The binder covers a face of a DUF6795 domain-containing protein from Gammaproteobacteria, where strands bearing valines and charged side chains are bordered by loops with acidic residues and tryptophans. The binder is a helical miniprotein of 92 residues.

Target sequence: MAFGKKFVLCSPFSGAALSSNDQPMPGVVIERRWVWGWNGKQGMDTVTTDSNGHFEFPEVIAAAGTAAFLPHEPDIQQVIRAKMPSGELEIWVASKRNYSLNGELDGRPIQVKCYLDREASADGLLWGTCEEK

Starting binder: DEEFDEEEAERLARRVARILMRRGEREQFRRVFENIDGDDDYFFALAFLRRYYREILEELDPEEARLLRRLLRRHMNRFGRLLARRLREELQ

Predicted starting complex, target first:
Amino acid sequence: MAFGKKFVLCSPFSGAALSSNDQPMPGVVIERRWVWGWNGKQGMDTVTTDSNGHFEFPEVIAAAGTAAFLPHEPDIQQVIRAKMPSGELEIWVASKRNYSLNGELDGRPIQVKCYLDREASADGLLWGTCEEK
Amino acid sequence: DEEFDEEEAERLARRVARILMRRGEREQFRRVFENIDGDDDYFFALAFLRRYYREILEELDPEEARLLRRLLRRHMNRFGRLLARRLREELQ
């Protein structure tokens, strides 16, 4: 039973960690961090890529509280990084500007290939090293 | 190889930080940076930049905009660290 409106702070995230040769990169620790601009609440979770390089993050939901009816600009800062032997790599840098499921990509589910041997860049809509499948 | 001119990048980072402070909500920026370890603040500086990227490009002259695009394509982490430093200075 819902006692109030719920906001999606982060949508489900499905990714494949790959080398530039499209080879799976298993055993890589992937960390997601987010901050809700409305109140500064933050969270972090980690997953490890499987034998096919696959990783997933679950949906993050929060009770809307007063944010459901007070005017504001929605802002959830989302950063995902891969813990590489050479250092940490930013694979996803986003500012979610709505509280909708899959609102990061205008309603499309997040299903991406993330290249862990490339430098992070902001060339295009997706900042980091991930591309939509 | 593209050369990283730190003085030029620093000036642009200062310019971008000032635009962010006018376009964004200062208290939201403060809340975010107060809750983030210093080692990670450049990630969230880049996320703020992404949020206001269109507005920033519209304010920058063409040469500044070209430089920003190049820095974000080739030196994203390094520029993010410069930007985070300037944003924290603006919040003090």
């Amino acid at each position: 039973m819902a006692f109030g409106k719920k906001f999606v702070l982060c949508s489900p995230f499905s990714g494949a960690a790959l080398s530039s040769n499209d080879q799976p990169m298993p055993g890589v620790v992937i960390e997601r961090r987010w901050v809700w601009g409305w109140n500064g609440k933050q969270g972090m979770d980690t997953v490890t890529t499987d034998s096919n390089g696959h990783f997933e993050f679950p949906e993050v939901i929060a009770a809307a509280g007063t944010a459901a009816f007070l005017p504001h600009e929605p802002d959830i800062q989302q950063v995902i990084r891969a813990k590489m032997p050479s250092g940490e790599l930013e694979i996803w840098v986003a500012s979610k500007r709505n509280y909708s499921l899959n609102g990061e990509l205008d309603g499309r589910p997040i299903q991406v290939k993330c290249y862990l041997d490339r430098e992070a860049s902001a060339d295009g809509l997706l900042w980091g090293t991930c591309e939509e499948k | 190889d593209e050369e990283f001119d730190e003085e030029e990048a620093e000036r642009l980072a200062r310019r971008v930080a000032r635009i962010l402070m006018r376009r964004g909500e200062r208290e939201q920026f403060r809340r975010v940076f107060e809750n983030i370890d210093g080692d990670d603040d450049y990630f969230f500086a880049l996320a703020f930049l992404r949020r206001y990227y269109r507005e920033i490009l519209e304010e920058l002259d063409p040469e500044e905009a070209r430089l920003l695009r190049r820095l974000l394509r080739r030196h994203m982490n390094r520029f993010g660290r410069l930007l985070a430093r300037r944003l924290r200075e603006e919040l003090q």

All structures and binding effects described here are computed and would need to be confirmed by experiment. Mutations always refer to the binder, and each candidate is built on and compared with the running best, initially the starting design.

## Candidate 1: R51F

R51F is expected to give a far weaker binder. In the binder's third helix, R51 forms salt bridges with target E73 and D75 and hydrogen-bonds to the P74 backbone. Phenylalanine can do neither, which may explain why no reliable complex is predicted.

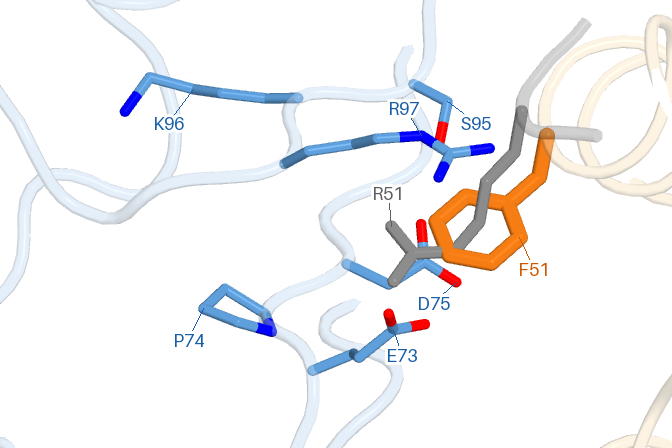
R51F near target E73, D75 and R97, with the old side chain gray, the new one orange and target residues blue. Only one of the repeated predictions is pictured each time, with dashes for its possible hydrogen bonds; the description keeps to bonds found in a majority of the models.

## Candidate 2: R50F and R51M

Combining R50F and R51M makes a candidate far inferior by the score, with no dependable binding geometry. Binder R50 ordinarily hydrogen-bonds to the backbone of target V93 and L125 and rests against W127. Both replacements remove hydrogen-bond donors, and their effects cannot be separated.

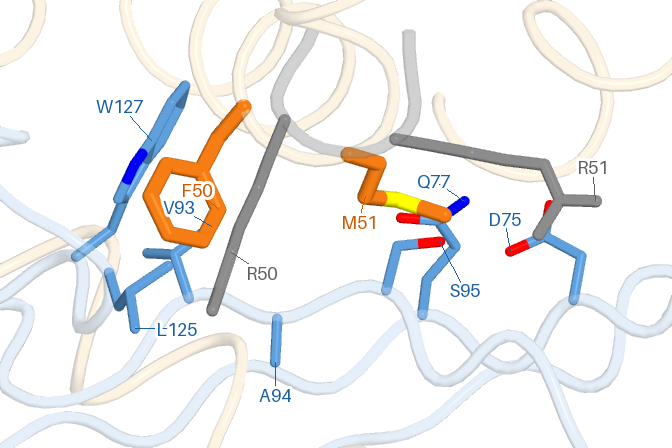
R50F and R51M, laid onto the earlier design's pose, with target D75, V93, S95 and W127.

## Candidate 3: R51N

With R51N, the binder is expected to be weaker. Asparagine hydrogen-bonds to target S95 and R97, but the salt bridges and the bond to P74 disappear. A short, neutral amide seems a poor substitute beside this acidic loop.

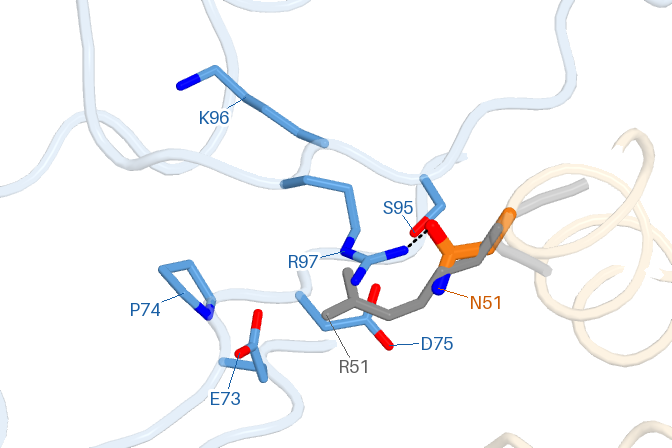
R51N with target E73, D75, S95 and R97.

## Candidate 4: R50V

R50V is far inferior by the score, and its placement on the target is uncertain. Valine is short and nonpolar, so losing the hydrogen bonds to target V93 and L125 is a plausible cause.

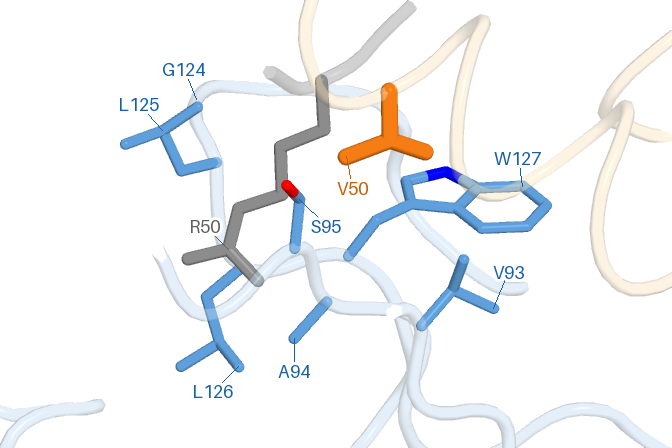
R50V with target V93, L125 and W127.

## Candidate 5: L46I and R51M

Together, L46I and R51M are expected to weaken binding. In the third helix, I46 packs against target V93 and W127, which leucine only grazes. Methionine still lies against target D75, S95 and R97 but lacks arginine's polar bonds, a loss that may outweigh the added packing.

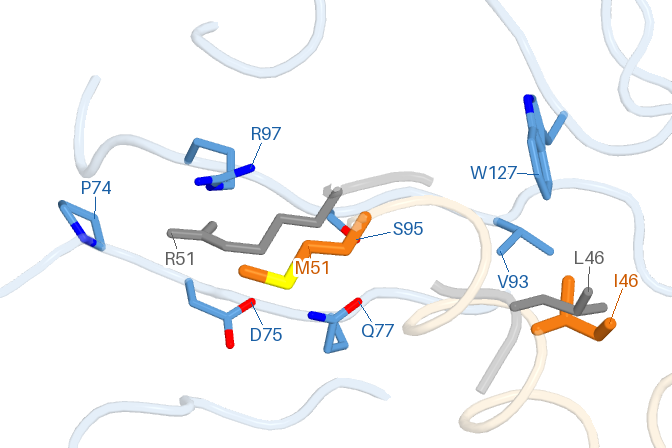
L46I and R51M with target D75, V93, S95, R97 and W127.

## Candidate 6: D40M

D40M leaves the score essentially unchanged and is not retained. This binder loop position gives up salt bridges with target R33 and R81 but also escapes the like charge of E88. Binder D39 now pairs with R81, perhaps compensating, although a few contacts elsewhere lapse.

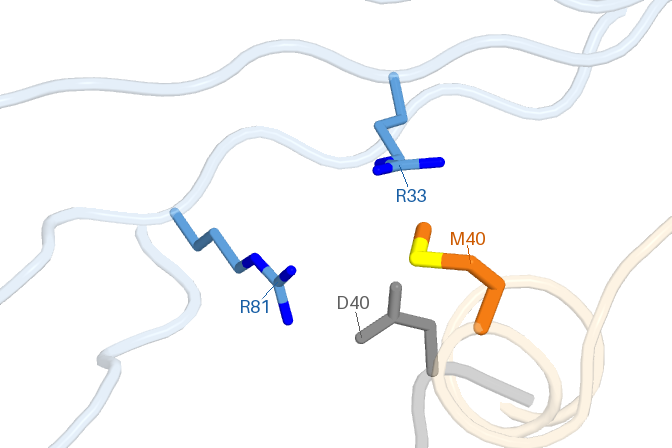
D40M with target R33 and R81.

## Candidate 7: R51Q

The R51Q candidate is expected to be a weaker binder. Glutamine hydrogen-bonds to target Q77 and S95 but forms no salt bridges, and binder contacts with target V35, G37 and G40 are lost. Again, neutral hydrogen bonds appear insufficient.

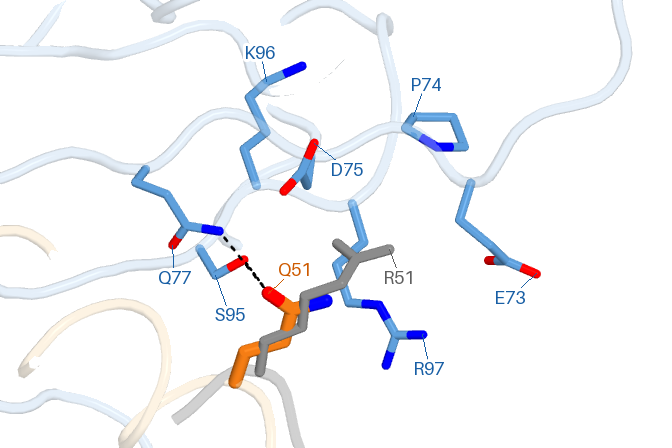
R51Q with target E73, D75, Q77 and S95.

## Candidate 8: M76F

M76F is superior by the score and becomes the running best. In the binder's fifth helix, methionine lies against target A120, S121, A122 and W127. Phenylalanine keeps these contacts and also reaches V93, suggesting that its ring fills this largely nonpolar patch better. Binder Q28 also gains a hydrogen bond to target D75.

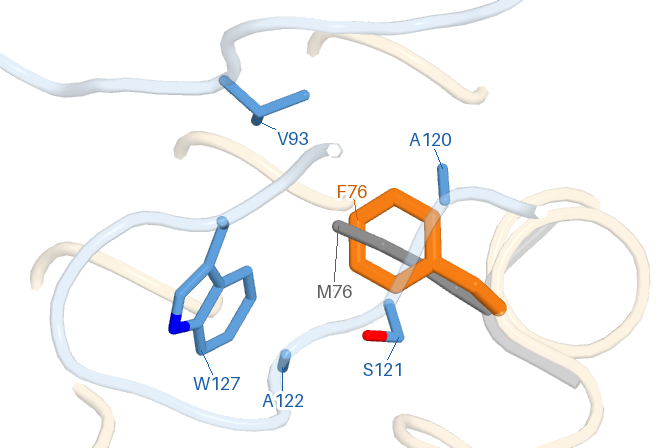
M76F with target V93, A120, S121, A122 and W127.

## Candidate 9: R50M

A far weaker binder is expected from R50M, and no convincing complex emerges. Methionine offers much of arginine's length but cannot donate hydrogen bonds to the target backbone, so packing against target W127 is probably not enough.

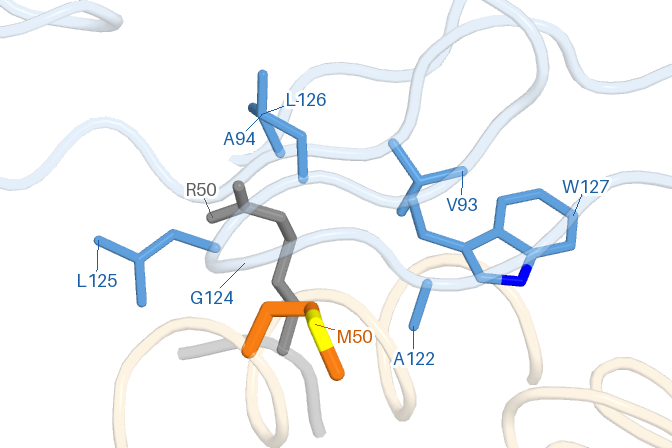
R50M with target V93, L125 and W127.

## Candidate 10: Y53A

By the score, Y53A is inferior. This third-helix position touches target W127 both before and after the mutation, but a methyl group presumably covers much less of the tryptophan than an aromatic ring does.

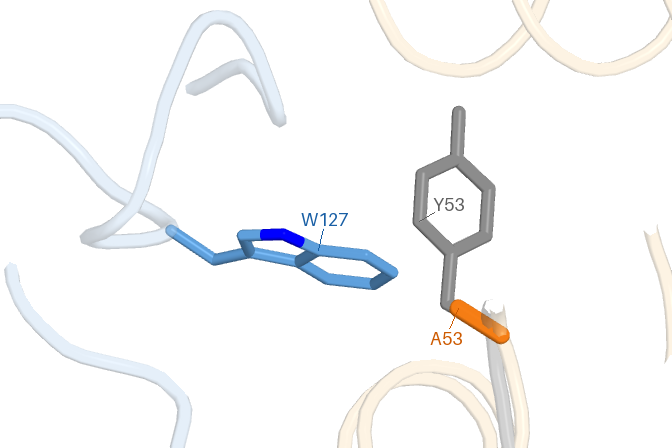
Y53A with target W127.

## Candidate 11: R31L and F48L

The pair R31L and F48L is expected to bind far more weakly. In the second helix, L31 still touches target N39 but loses arginine's hydrogen bonds to the G37 and W38 backbone. In the third, L48 keeps contact with target Q77 through a smaller side chain. Binder R51 also loses a hydrogen bond it makes to target S95 in the running best. Either mutation could be responsible.

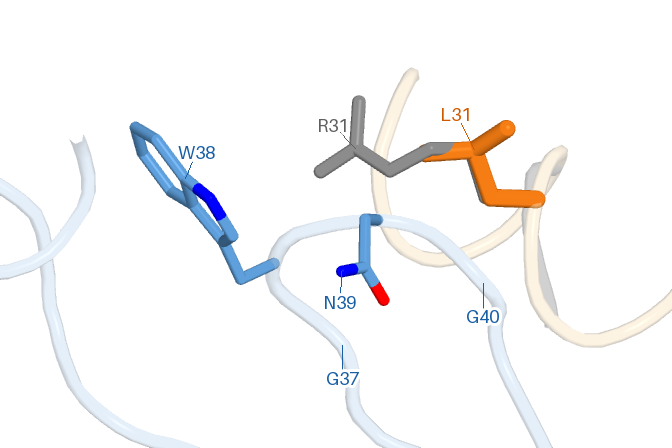
R31L with target G37, W38 and N39.

## Candidate 12: R50Q and L82E

R50Q with L82E is expected to be a stronger binder, and both mutations join M76F in the running best. Glutamine stays against target W127 and exchanges the backbone hydrogen bonds at V93 and L125 for one at S95. Position 50 may therefore need a donor more than a charge. Position 82, in the fifth helix, has no persistent target contact as either residue, but its contribution cannot be excluded.

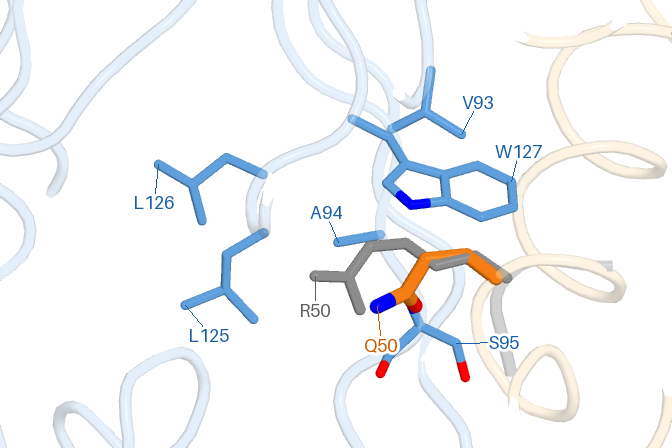
R50Q with target V93, S95, L125 and W127.

## Candidate 13: Q50N and L72D

Q50N plus L72D proves far inferior by the score and yields no trustworthy complex. The shorter asparagine may not reach the backbone of target S95. In the fourth helix, aspartate puts a charge where leucine packs against target A122 and W127. Neither mutation is tested alone.

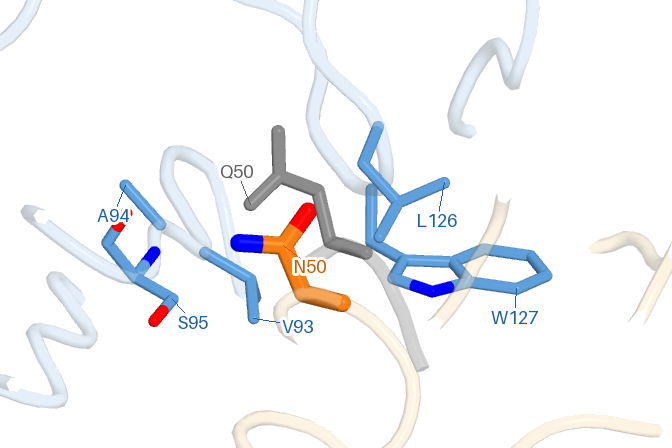
Q50N with target V93, S95 and W127.

## Candidate 14: R51K

R51K is expected to make the binder weaker. Lysine preserves the salt bridges with target E73 and D75 but loses the hydrogen bonds to P74 and S95. Charge alone thus seems insufficient, as arginine's branched guanidinium group can serve more partners at once.

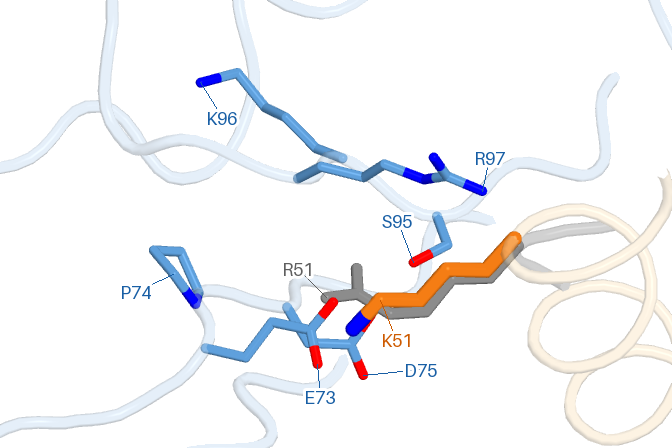
R51K with target E73, P74, D75 and S95.

## Candidate 15: Y52K

Y52K gives a candidate that is inferior by the score. In the third helix, tyrosine only brushes target R97, and lysine only brushes E73 and R97, so direct contacts explain little. Elsewhere, binder R73 loses a salt bridge with target D123, and binder E25 approaches the like-charged target D75.

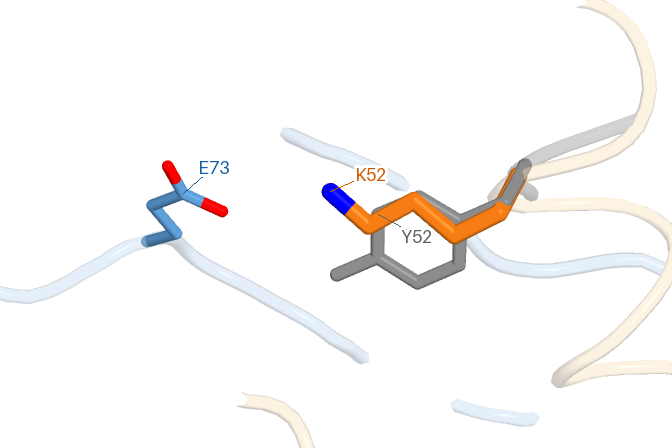
Y52K with target E73.

## Candidate 16: F43P

F43P is expected to produce a far stronger binder and is added to the running best. Proline keeps phenylalanine's packing against target V79 and E90 but no longer touches R81, and the salt bridge from binder R73 to target D123 is lost. The contacts do not explain the gain. Proline may stabilize the start of the third helix or relieve crowding.

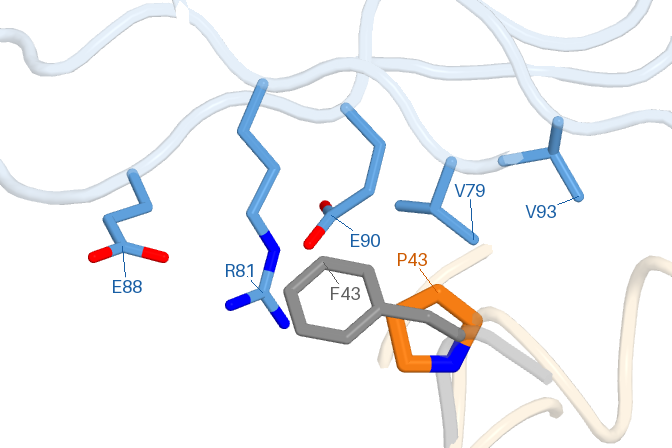
F43P with target V79, R81 and E90.

## Candidate 17: L46F and L72F

Introducing L46F and L72F leaves the design far inferior by the score. F46 now packs against target W127, and F72 retains leucine's contacts with A122 and W127. However, binder F76 loses contact with target V93 and W127, suggesting that the added rings crowd it out. Their individual effects are unresolved.

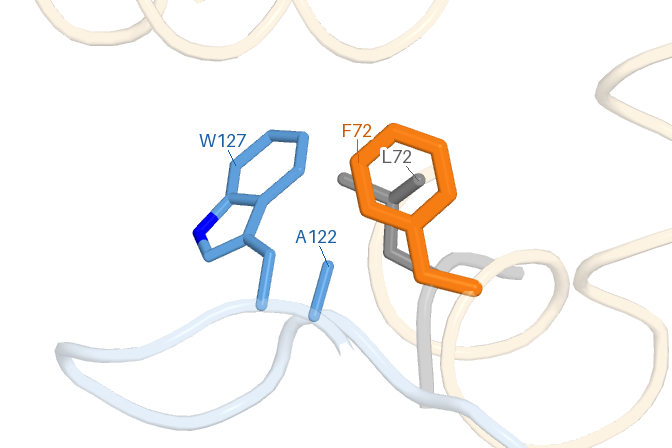
L72F with target A122 and W127.

## The resulting design

The best design overall is candidate 16, which carries F43P, R50Q, M76F and L82E. It is expected to be a far stronger binder than the starting design, and its interface is predicted with confidence.

Final binder: DEEFDEEEAERLARRVARILMRRGEREQFRRVFENIDGDDDYPFALAFLQRYYREILEELDPEEARLLRRLLRRHFNRFGRELARRLREELQ

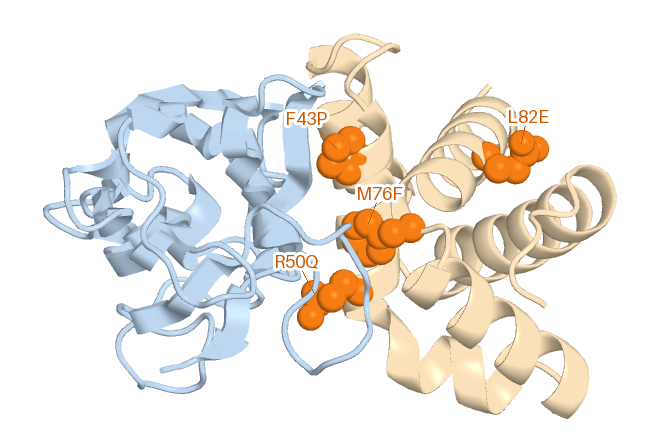
The final complex, with the target pale blue, the binder pale orange and the side chains that differ from the start shown as orange spheres.

## What the target favors

The predictions favor arginine at binder position 51, joining salt bridges to target E73 and D75 with hydrogen bonds to P74 and S95. Even lysine falls short. At position 50 they favor a long hydrogen-bond donor that reaches the target backbone, such as glutamine or arginine, and disfavor nonpolar side chains.

Around target W127, the favored packing comes from binder F76, Y53 and L72. Truncating Y53 is unfavorable, as is adding rings at positions 46 and 72 together. Near target V79 and E90, proline is preferred to phenylalanine at position 43.

On evidence from a paired mutation only, binder R31 and F48 are best retained, against the target's G37–N39 loop and Q77 respectively. Binder Y52 is preferred to lysine despite its slight contact, whereas position 40 tolerates methionine in place of its charge.